A nanobody against a Planctomycetaceae carrier domain

A single phenylalanine was the only aromatic residue in the site studied here, a largely helical surface of a carrier domain-containing protein from Planctomycetaceae. Small and aliphatic side chains lay near it, with aspartates and glutamates beyond. All structures and binding outcomes below came from computer modelling rather than measurement.

Target sequence: MQKTEFLELLDELFDLQPGTVQATDDIQKIPGWGSLSFVGLIALIDEEYGVEISPTQILGSGQVNELITQIQTALTARQAA

Starting nanobody: QVQLVESGGGLVQAGDSLTLSCAASGRIDSIGIMGWFRQHPGKEREFVASINGRRGSLYYADSVKGRFTISRDDVKNMVYLQMNSLKPEDTAVYYCAAVVVQRPGGGREFRLYWGQGTQVTVSS

In silico complex, binder last:
Amino acid sequence: MQKTEFLELLDELFDLQPGTVQATDDIQKIPGWGSLSFVGLIALIDEEYGVEISPTQILGSGQVNELITQIQTALTARQAA
Amino acid sequence: QVQLVESGGGLVQAGDSLTLSCAASGRIDSIGIMGWFRQHPGKEREFVASINGRRGSLYYADSVKGRFTISRDDVKNMVYLQMNSLKPEDTAVYYCAAVVVQRPGGGREFRLYWGQGTQVTVSS
Repeated sequence: MQKTEFLELLDELFDLQPGTVQATDDIQKIPGWGSLSFVGLIALIDEEYGVEISPTQILGSGQVNELITQIQTALTARQAA
Repeated sequence: QVQLVESGGGLVQAGDSLTLSCAASGRIDSIGIMGWFRQHPGKEREFVASINGRRGSLYYADSVKGRFTISRDDVKNMVYLQMNSLKPEDTAVYYCAAVVVQRPGGGREFRLYWGQGTQVTVSS
């Protein structure tokens, strides 16, 4: 998983200029966050990385880097299976 | 283009059951996740339930868990929300939502679609 590439995917999802989303940003304070954005985020993560992160995991992640950690953990668990 | 049309709303009594339907039409081959949201009077839309079409995974808001069931009919491109043990607090406009993934020219694009909404009113 390339962290910089994931941040760019978030910029695209939220319709922001490239380089806007930072790993230290609060996910729910990203411009464009709304009721559909976390469903879109689940779909993005599934499509790009082949892992599933629940709505509860996203809402509990706080900063983007915490979400990145959960994705990396899920990728490791998938490989061990 | 994807269109979502909700149906099945209405006026019911507390304790009743109701099934909402969402029909997807248009370019639907890339729909990844579908779900239901609701908007109470004077408030923002809140998440109710979602179904991942690729994985079949189901998610529910805590307020509806055990009472509501989401399901999908891939042949008919329908998503259903079975609502049991309805409460006055469930009164809201219910919206179907879909995430569509498109890959024009090898790149990926995500698009978010809403239906028009269907009113559910639960009397005590």

Numbering runs sequentially along each chain, without an antibody scheme. Mutations always belong to the binder, and the residues they touch belong to the target. Each design was built on the best one so far, the incumbent, and compared with it.

The first design combined Ser57Asp in CDR2 with Arg103Gly in CDR3. Ser57 had hydrogen-bonded to the target's Glu52, and Arg103 had formed a salt bridge with Glu47. The prediction was unfavorable, and the starting nanobody stayed. No reliable complex emerged, perhaps because the pair set one acid against another while removing a complementary positive charge.

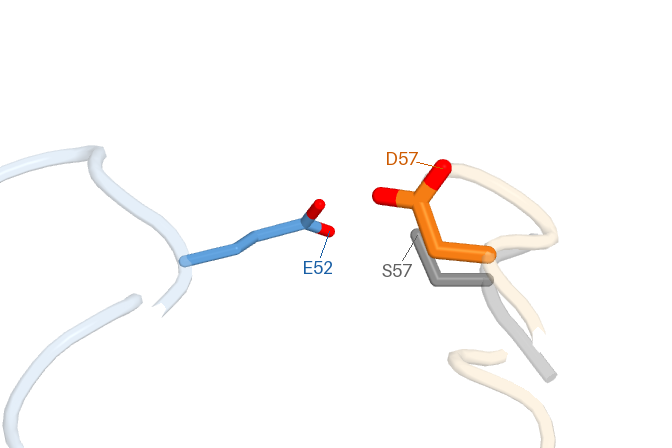
Ser57Asp beside the target's Glu52, with the old side chain gray, the new one orange and target residues blue, as in all close-ups. Throughout, dashed lines are the polar contacts of just the one model drawn; the description keeps to bonds found in a majority of the models.

Next came Gly32Leu in CDR1, where glycine had made no lasting contact, and Leu112Phe in CDR3, where leucine had rested on Leu36. Predicted binding grew stronger, making this the incumbent. The binder shifted, with Leu32 lying against the target's Gly40, Ala43, Leu44 and Glu47, and Phe112 against Leu13, Leu36 and Ser37. Either larger side chain may have helped by covering more nonpolar surface.

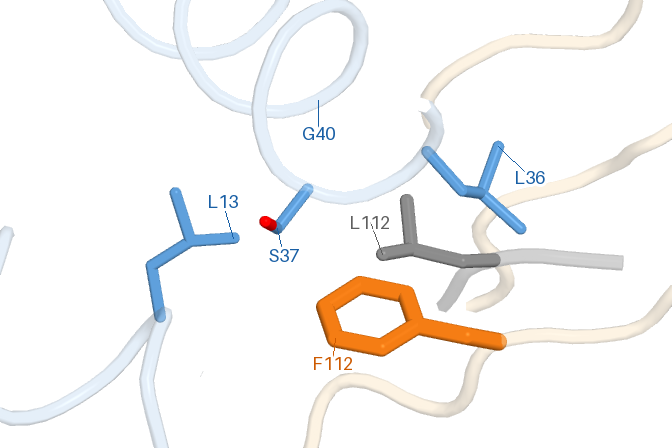
Leu112Phe with the target's Leu13, Leu36, Ser37 and Gly40.

Phe110His and Tyr113Thr altered two CDR3 aromatics. Phe110 had leaned on the target's Glu12, Leu13 and Leu44, while Tyr113 only grazed Leu36. Put simply, the pair was predicted to make the binder stick far less tightly, and was dropped. The model found no dependable placement. A more polar ring probably suited those leucines poorly.

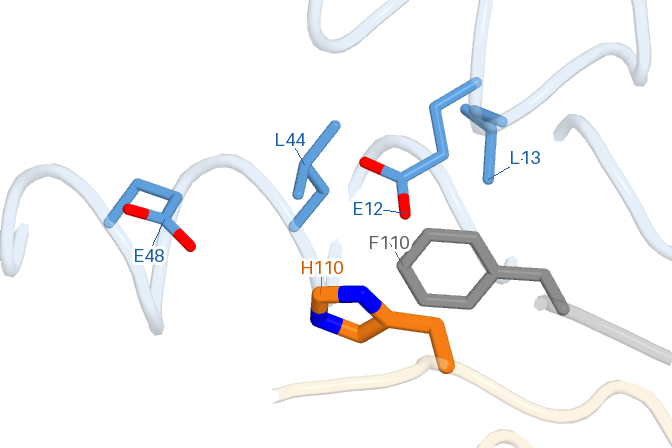
Phe110His with the target's Glu12, Leu13, Leu44 and Glu48.

Phe110Asn took the same ring away from those leucines, alongside Arg54His in CDR2, whose arginine had bonded to both the backbone and carboxylate of Glu47. The modelled effect was strongly unfavorable, so the incumbent stood. The complex was again uncertain, adding to the suspicion that position 110 needed a hydrophobic side chain.

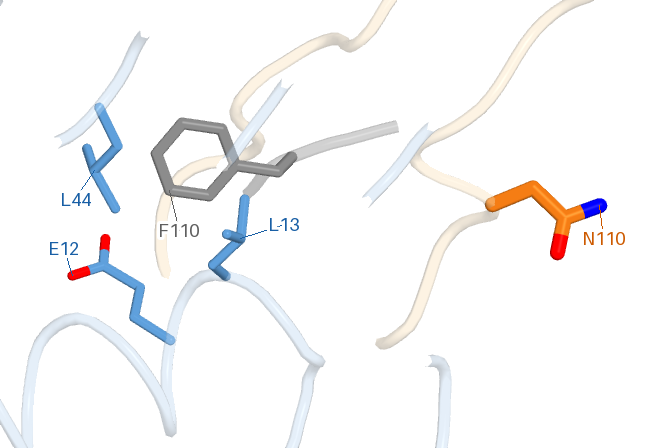
Phe110Asn, laid onto the earlier design's pose, with the target's Glu12, Leu13 and Leu44.

Leu32Glu, Arg54Pro, Arg108Lys and Phe110Leu came together. Leu32 and Arg54 had met at the target's Glu47, Arg108 had formed salt bridges with Glu12 and Glu48, and Phe110 had covered Leu13 and Leu44. Predicted binding strength shrank sharply, and none was kept. With no trustworthy complex, charge repulsion at position 32, a proline-constrained loop and the lost ring all remained possible causes.

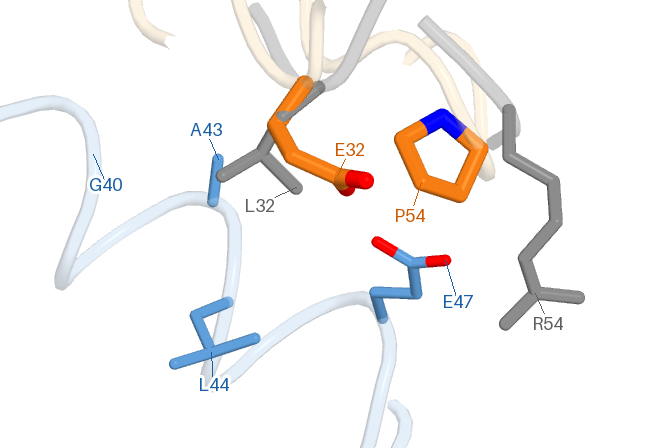
Leu32Glu and Arg54Pro, laid onto the earlier design's pose, with the target's Gly40, Ala43, Leu44 and Glu47.

Asn52Thr changed a CDR2 residue that had touched Ala43 and hydrogen-bonded to Asp46, while Gly107Arg changed a CDR3 residue without a regular partner. This binder was expected to stick more tightly and became the incumbent. Thr52 lay against Ala43, Asp46 and Glu47 and hydrogen-bonded to Glu47, and the binder's Arg55 and Tyr59 gained bonds to Asp46. Arg107 found no steady partner, so the richer CDR2 network seemed the likelier explanation.

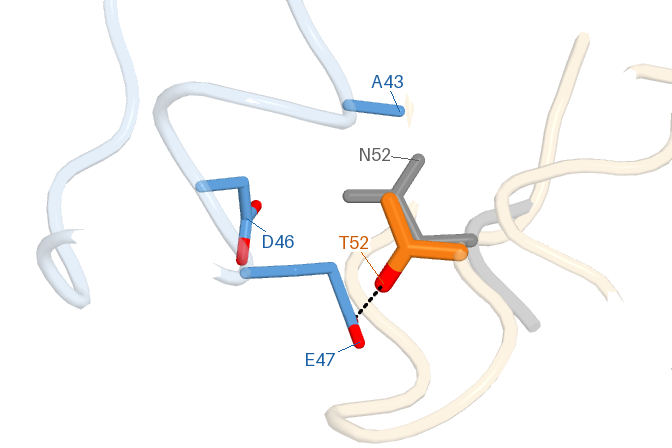
Asn52Thr with the target's Ala43, Asp46 and Glu47.

Gly53Ser and Pro104Val followed. Gly53 had only brushed Glu47, and Pro104 had stayed mostly clear of the target. The prediction was favorable, and both were carried forward. Neither gained a contact, leaving the cause unclear. Elsewhere, the binder's Ile33 and Phe47 reached Ile42, and Phe47 also met the target's Phe38, though Leu32 and Thr52 lost some packing.

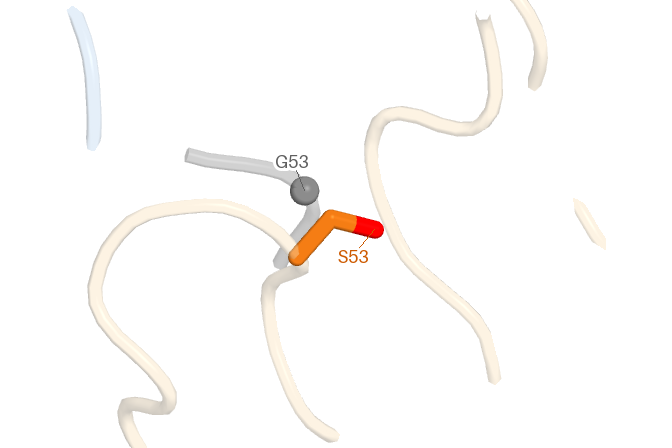
Gly53Ser, with no target residue close enough to be drawn.

Val99Ser, Arg107Phe, Arg108Gln and Phe112Met all lay in CDR3. Val99 had covered Val39 and Gly40, and Phe112 had covered Leu36 and Ser37. Arg107 by now bonded to the backbone of Asp11 and Leu16, while Arg108 paired with Glu12 and Glu48. Computed binding weakened greatly, and the design was discarded. No convincing complex formed, plausibly because hydrophobic packing and charge pairing were disturbed together.

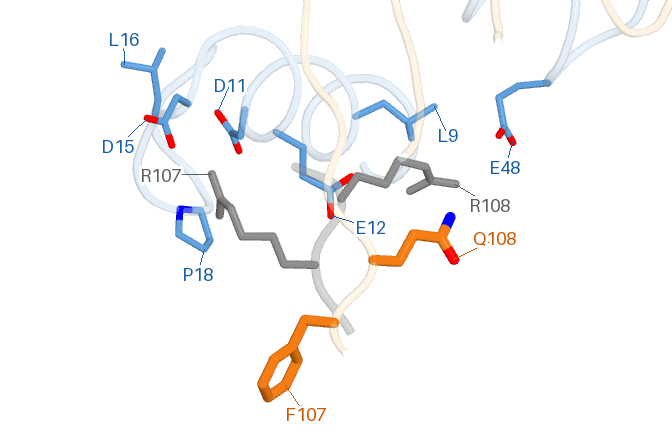
Arg108Gln and Arg107Phe, laid onto the earlier design's pose, with the target's Leu9, Asp11, Glu12, Asp15, Leu16, Pro18 and Glu48.

Tyr59Arg accompanied Phe112Gly. Tyr59, in CDR2, had spanned the target's Ile42, Asp46, Glu52 and Pro55 and hydrogen-bonded to Asp46, while Phe112 had sat on Leu36 and Ser37. The binder was predicted to stick much less tightly, and the incumbent remained. Arg59 gained a salt bridge with Glu52 but lost Asp46 and Pro55, and Gly112 hardly reached Leu36. The new charge pair apparently could not replace what the rings had supplied.

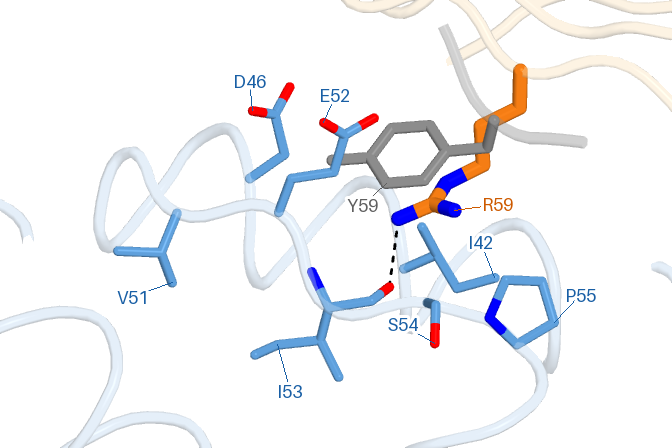
Tyr59Arg with the target's Ile42, Asp46, Val51, Glu52, Ile53, Ser54 and Pro55.

Another design joined Ile33Leu, Ser50Leu, Arg54Lys and Arg55His. Ile33 had rested on Val39, Ile42 and Ala43, Ser50 had skimmed Ile42, and the arginines had formed salt bridges with Glu47 and Asp46, respectively. There was little predicted effect, so nothing was adopted. Leu33 lost Ile42 while Leu50 packed against it, a possible compensation. Both salt bridges vanished, though His55 hydrogen-bonded to Asp46, suggesting that neither was essential.

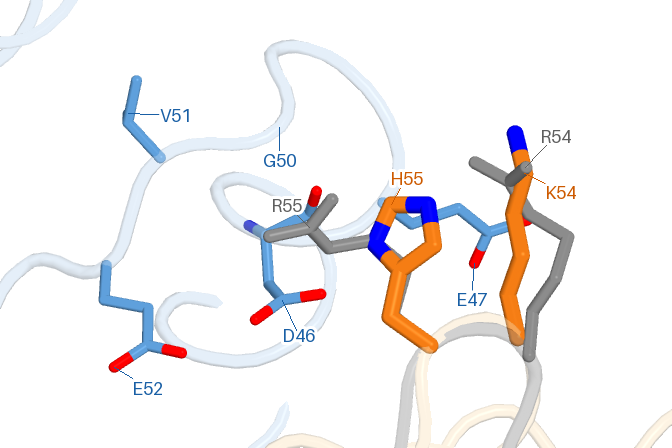
Arg55His and Arg54Lys with the target's Asp46, Glu47, Gly50, Val51 and Glu52.

Leu32Ala shortened a side chain that had touched Ala43 and Glu47, and Glu109Leu replaced a CDR3 residue with no consistent contact. Predicted binding strength persisted, as did the incumbent. Ala32 scarcely reached the target and Leu109 stayed unengaged, so Leu32 had probably been contributing little by this stage.

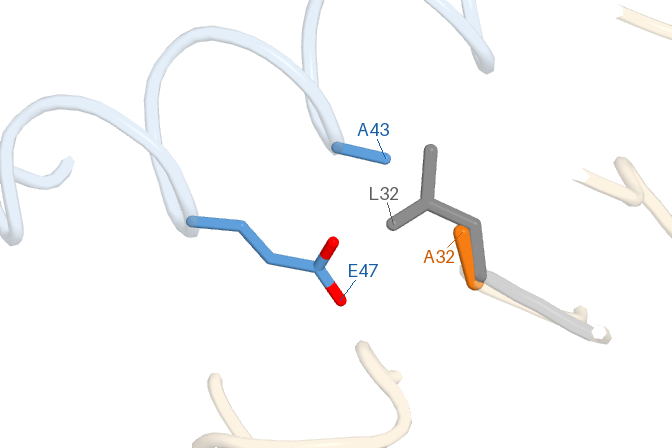
Leu32Ala with the target's Ala43 and Glu47.

Ile33Lys was paired with Thr52Phe. Ile33 had covered Val39, Ile42 and Ala43, and Thr52 now hydrogen-bonded to both Asp46 and Glu47. Put simply, the pair was expected to loosen binding greatly, and was set aside. The binder could not be placed reliably. A charge on nonpolar surface and a ring without a hydroxyl between acids both looked like poor matches.

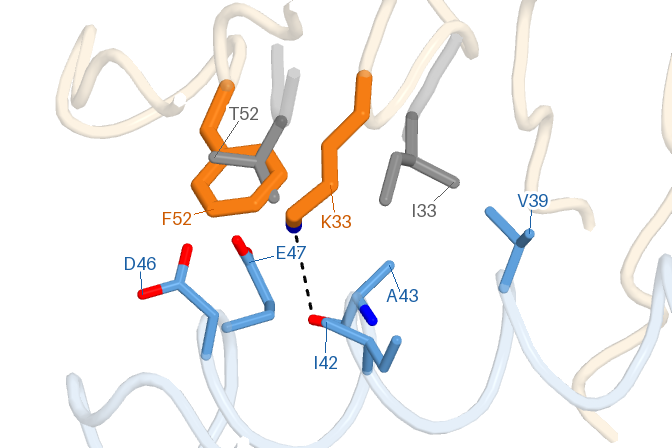
Thr52Phe and Ile33Lys with the target's Val39, Ile42, Ala43, Asp46 and Glu47.

Thr52Phe was then combined with Ile33Val, changing the same contacts. The prediction was strongly unfavorable, and the incumbent held. Phe52 lay on Ile42, Ala43 and Asp46 without threonine's hydrogen bonds, and Val33 fell short of Ile42. The shared phenylalanine was the natural suspect, although it was never tested alone.

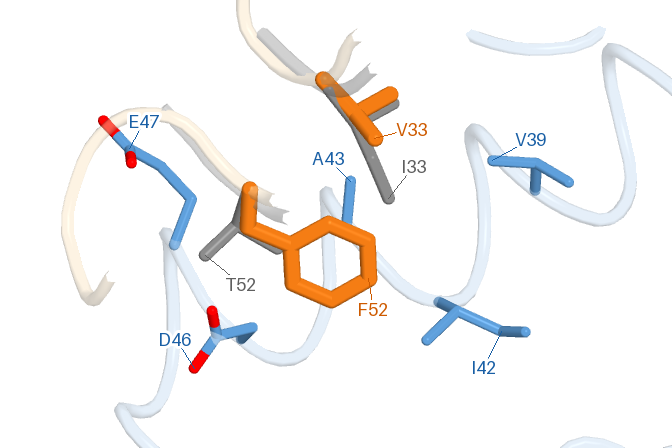
Thr52Phe and Ile33Val with the target's Val39, Ile42, Ala43, Asp46 and Glu47.

Tyr59His and Arg107Phe replaced the tyrosine bonded to Asp46 and the arginine bonded to the backbone of Asp11 and Leu16. Modelled binding strength fell steeply, and neither was retained. His59 kept Ile42 and Pro55 but lost Asp46 and Glu52, while Phe107 merely grazed Glu12. The binder's Arg54 and Arg55 also lost backbone bonds, hinting that CDR2 had loosened.

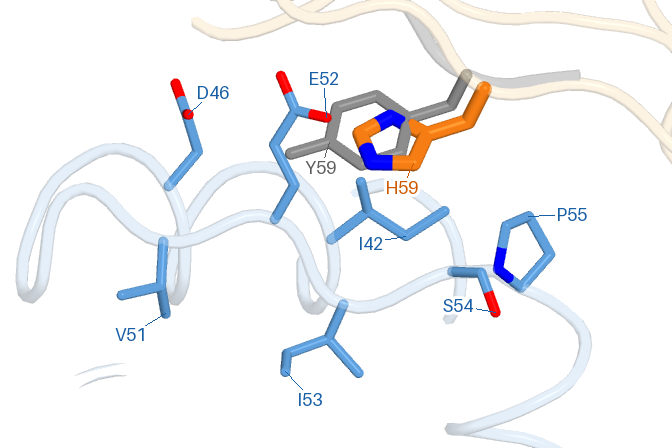
Tyr59His with the target's Ile42, Asp46, Val51, Glu52, Ile53, Ser54 and Pro55.

Leu32Tyr arrived with Val100Thr, Glu109Leu and Arg111Ser. Of the old residues, only Leu32 had steadily touched the target, at Ala43 and Glu47. This binder was predicted to stick more tightly and took over as incumbent. Tyr32 added packing on Leu44 and a hydrogen bond to Glu48, while the others stayed unengaged. A ring tipped with a hydroxyl plausibly suited this boundary between nonpolar and acidic surface, though its contribution was not isolated.

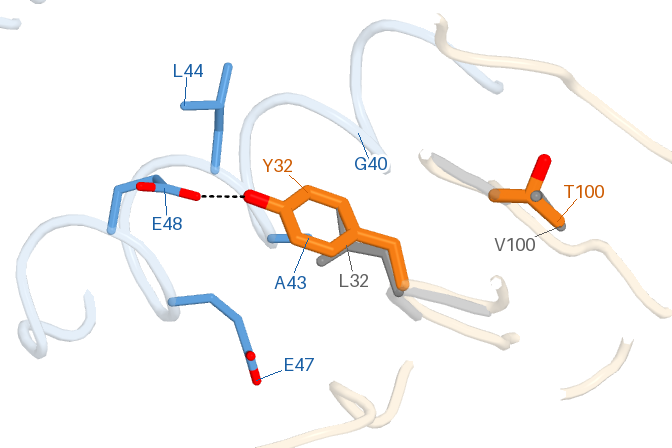
Leu32Tyr and Val100Thr with the target's Gly40, Ala43, Leu44, Glu47 and Glu48.

Ile33Val returned with Ala98Arg in CDR3. Ile33 had covered Val39, Ile42 and Ala43, and Ala98 had just brushed Leu36. The computed effect was unfavorable, leaving the incumbent in place. Val33 again missed Ile42, Arg98 found no partner, and the binder's Phe37 and Val99 lost Leu36. Thinner hydrophobic packing probably explained the decline.

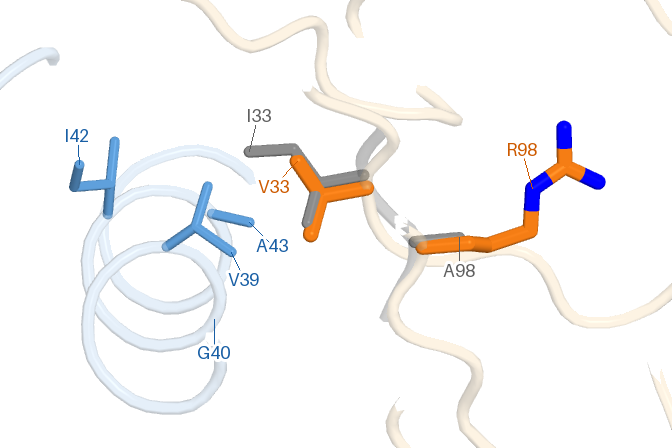
Ile33Val and Ala98Arg with the target's Val39, Gly40, Ile42 and Ala43.

Arg54Gly and Arg107Asp changed arginines that had lain against Glu47 and Glu12, respectively. Predicted binding strength held about level, and the incumbent was kept. Gly54 preserved the backbone hydrogen bond to Glu47, while Asp107 lost the bonds to Asp11 and Leu16 and sat near the like-charged Glu12. Both arginine side chains therefore appeared dispensable.

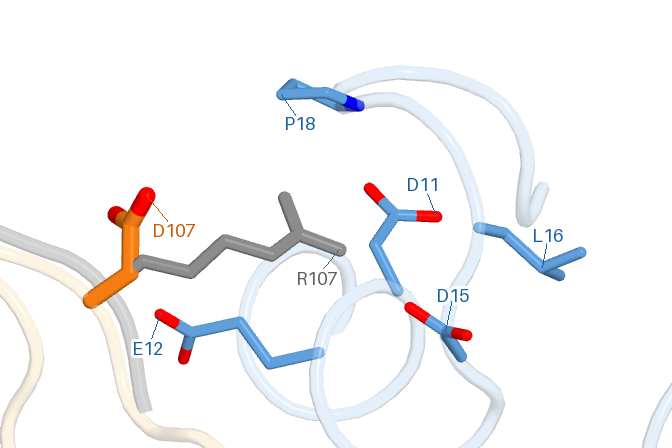
Arg107Asp with the target's Asp11, Glu12, Asp15, Leu16 and Pro18.

Tyr59Phe removed the hydroxyl that had bonded to Asp46, and Phe110Leu replaced the ring that had rested on Glu12 and Leu13. The binder was expected to stick far less tightly, and the pair was rejected. Phe59 retained only Ile42 and Pro55, and Leu110 only Leu13. Hydrophobicity alone seemed insufficient at one or both positions.

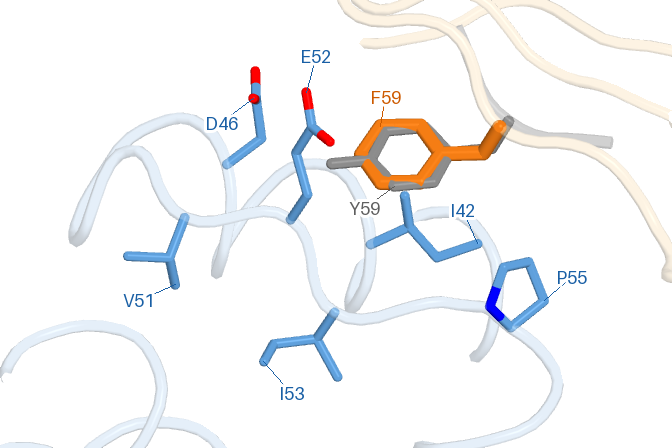
Tyr59Phe with the target's Ile42, Asp46, Val51, Glu52, Ile53 and Pro55.

Tyr32Ala, Arg54Leu, Arg107Gly and Phe112His were tried together. Tyr32 had reached Leu44 and Glu48, the arginines had touched Glu47 and Glu12, and Phe112 had covered Leu36 and Ser37. The prediction was unfavorable, and the incumbent stayed. Leu54 and His112 kept their predecessors' contacts, whereas Ala32 and Gly107 largely withdrew. Since position 107 had tolerated aspartate, the missing tyrosine or the more polar ring at 112 was the likelier cause.

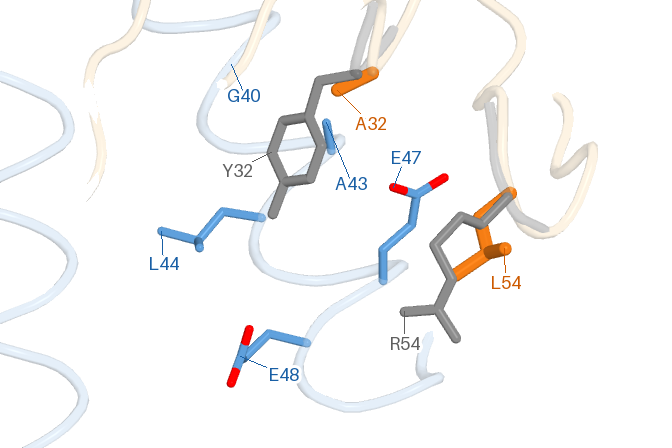
Tyr32Ala and Arg54Leu with the target's Gly40, Ala43, Leu44, Glu47 and Glu48.

The design that introduced Tyr32 was thus the best overall, with a confidently modelled interface and far better predicted binding than the start. It carried Gly32Tyr, Asn52Thr, Gly53Ser, Val100Thr, Pro104Val, Gly107Arg, Glu109Leu, Arg111Ser and Leu112Phe.

Final nanobody: QVQLVESGGGLVQAGDSLTLSCAASGRIDSIYIMGWFRQHPGKEREFVASITSRRGSLYYADSVKGRFTISRDDVKNMVYLQMNSLKPEDTAVYYCAAVTVQRVGGRRLFSFYWGQGTQVTVSS

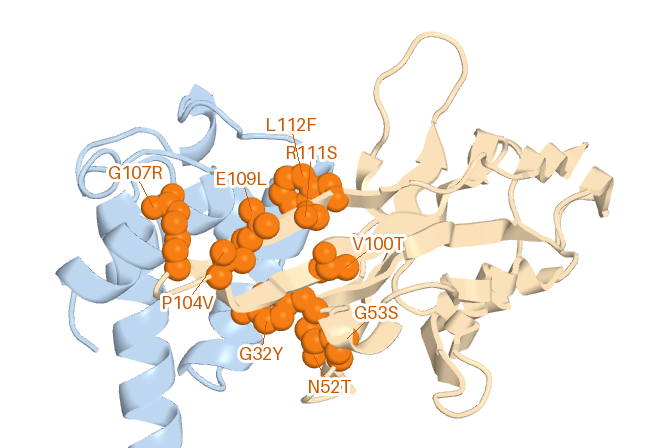
The whole final complex, with the target pale blue, the binder pale orange and side chains that differ from the start as orange spheres.

Because mutations always came in groups, the lessons for single positions remained inferences. The predictions favored hydrophobic cover over the target's Leu13, Leu36, Phe38, Val39 and Ile42, supplied by the binder's Ile33, Val99, Phe110 and Phe112 and its unchanged framework residues Phe37, Phe47 and Trp114. Along the target's acidic Asp46, Glu47, Glu48 and Glu52, they favored side chains bearing hydroxyls: tyrosine at binder positions 32 and 59, threonine at 52 and serine at 57. Positive charge mattered less consistently, since the arginines at 54, 55 and 107 proved replaceable in the models, although both designs that changed Arg108, the partner of Glu12 and Glu48, fared badly. The predictions argued against acids at 32 or 57, a charged or shortened side chain at 33, a bulky ring at 52, and giving up Tyr59, Phe110 or Phe112.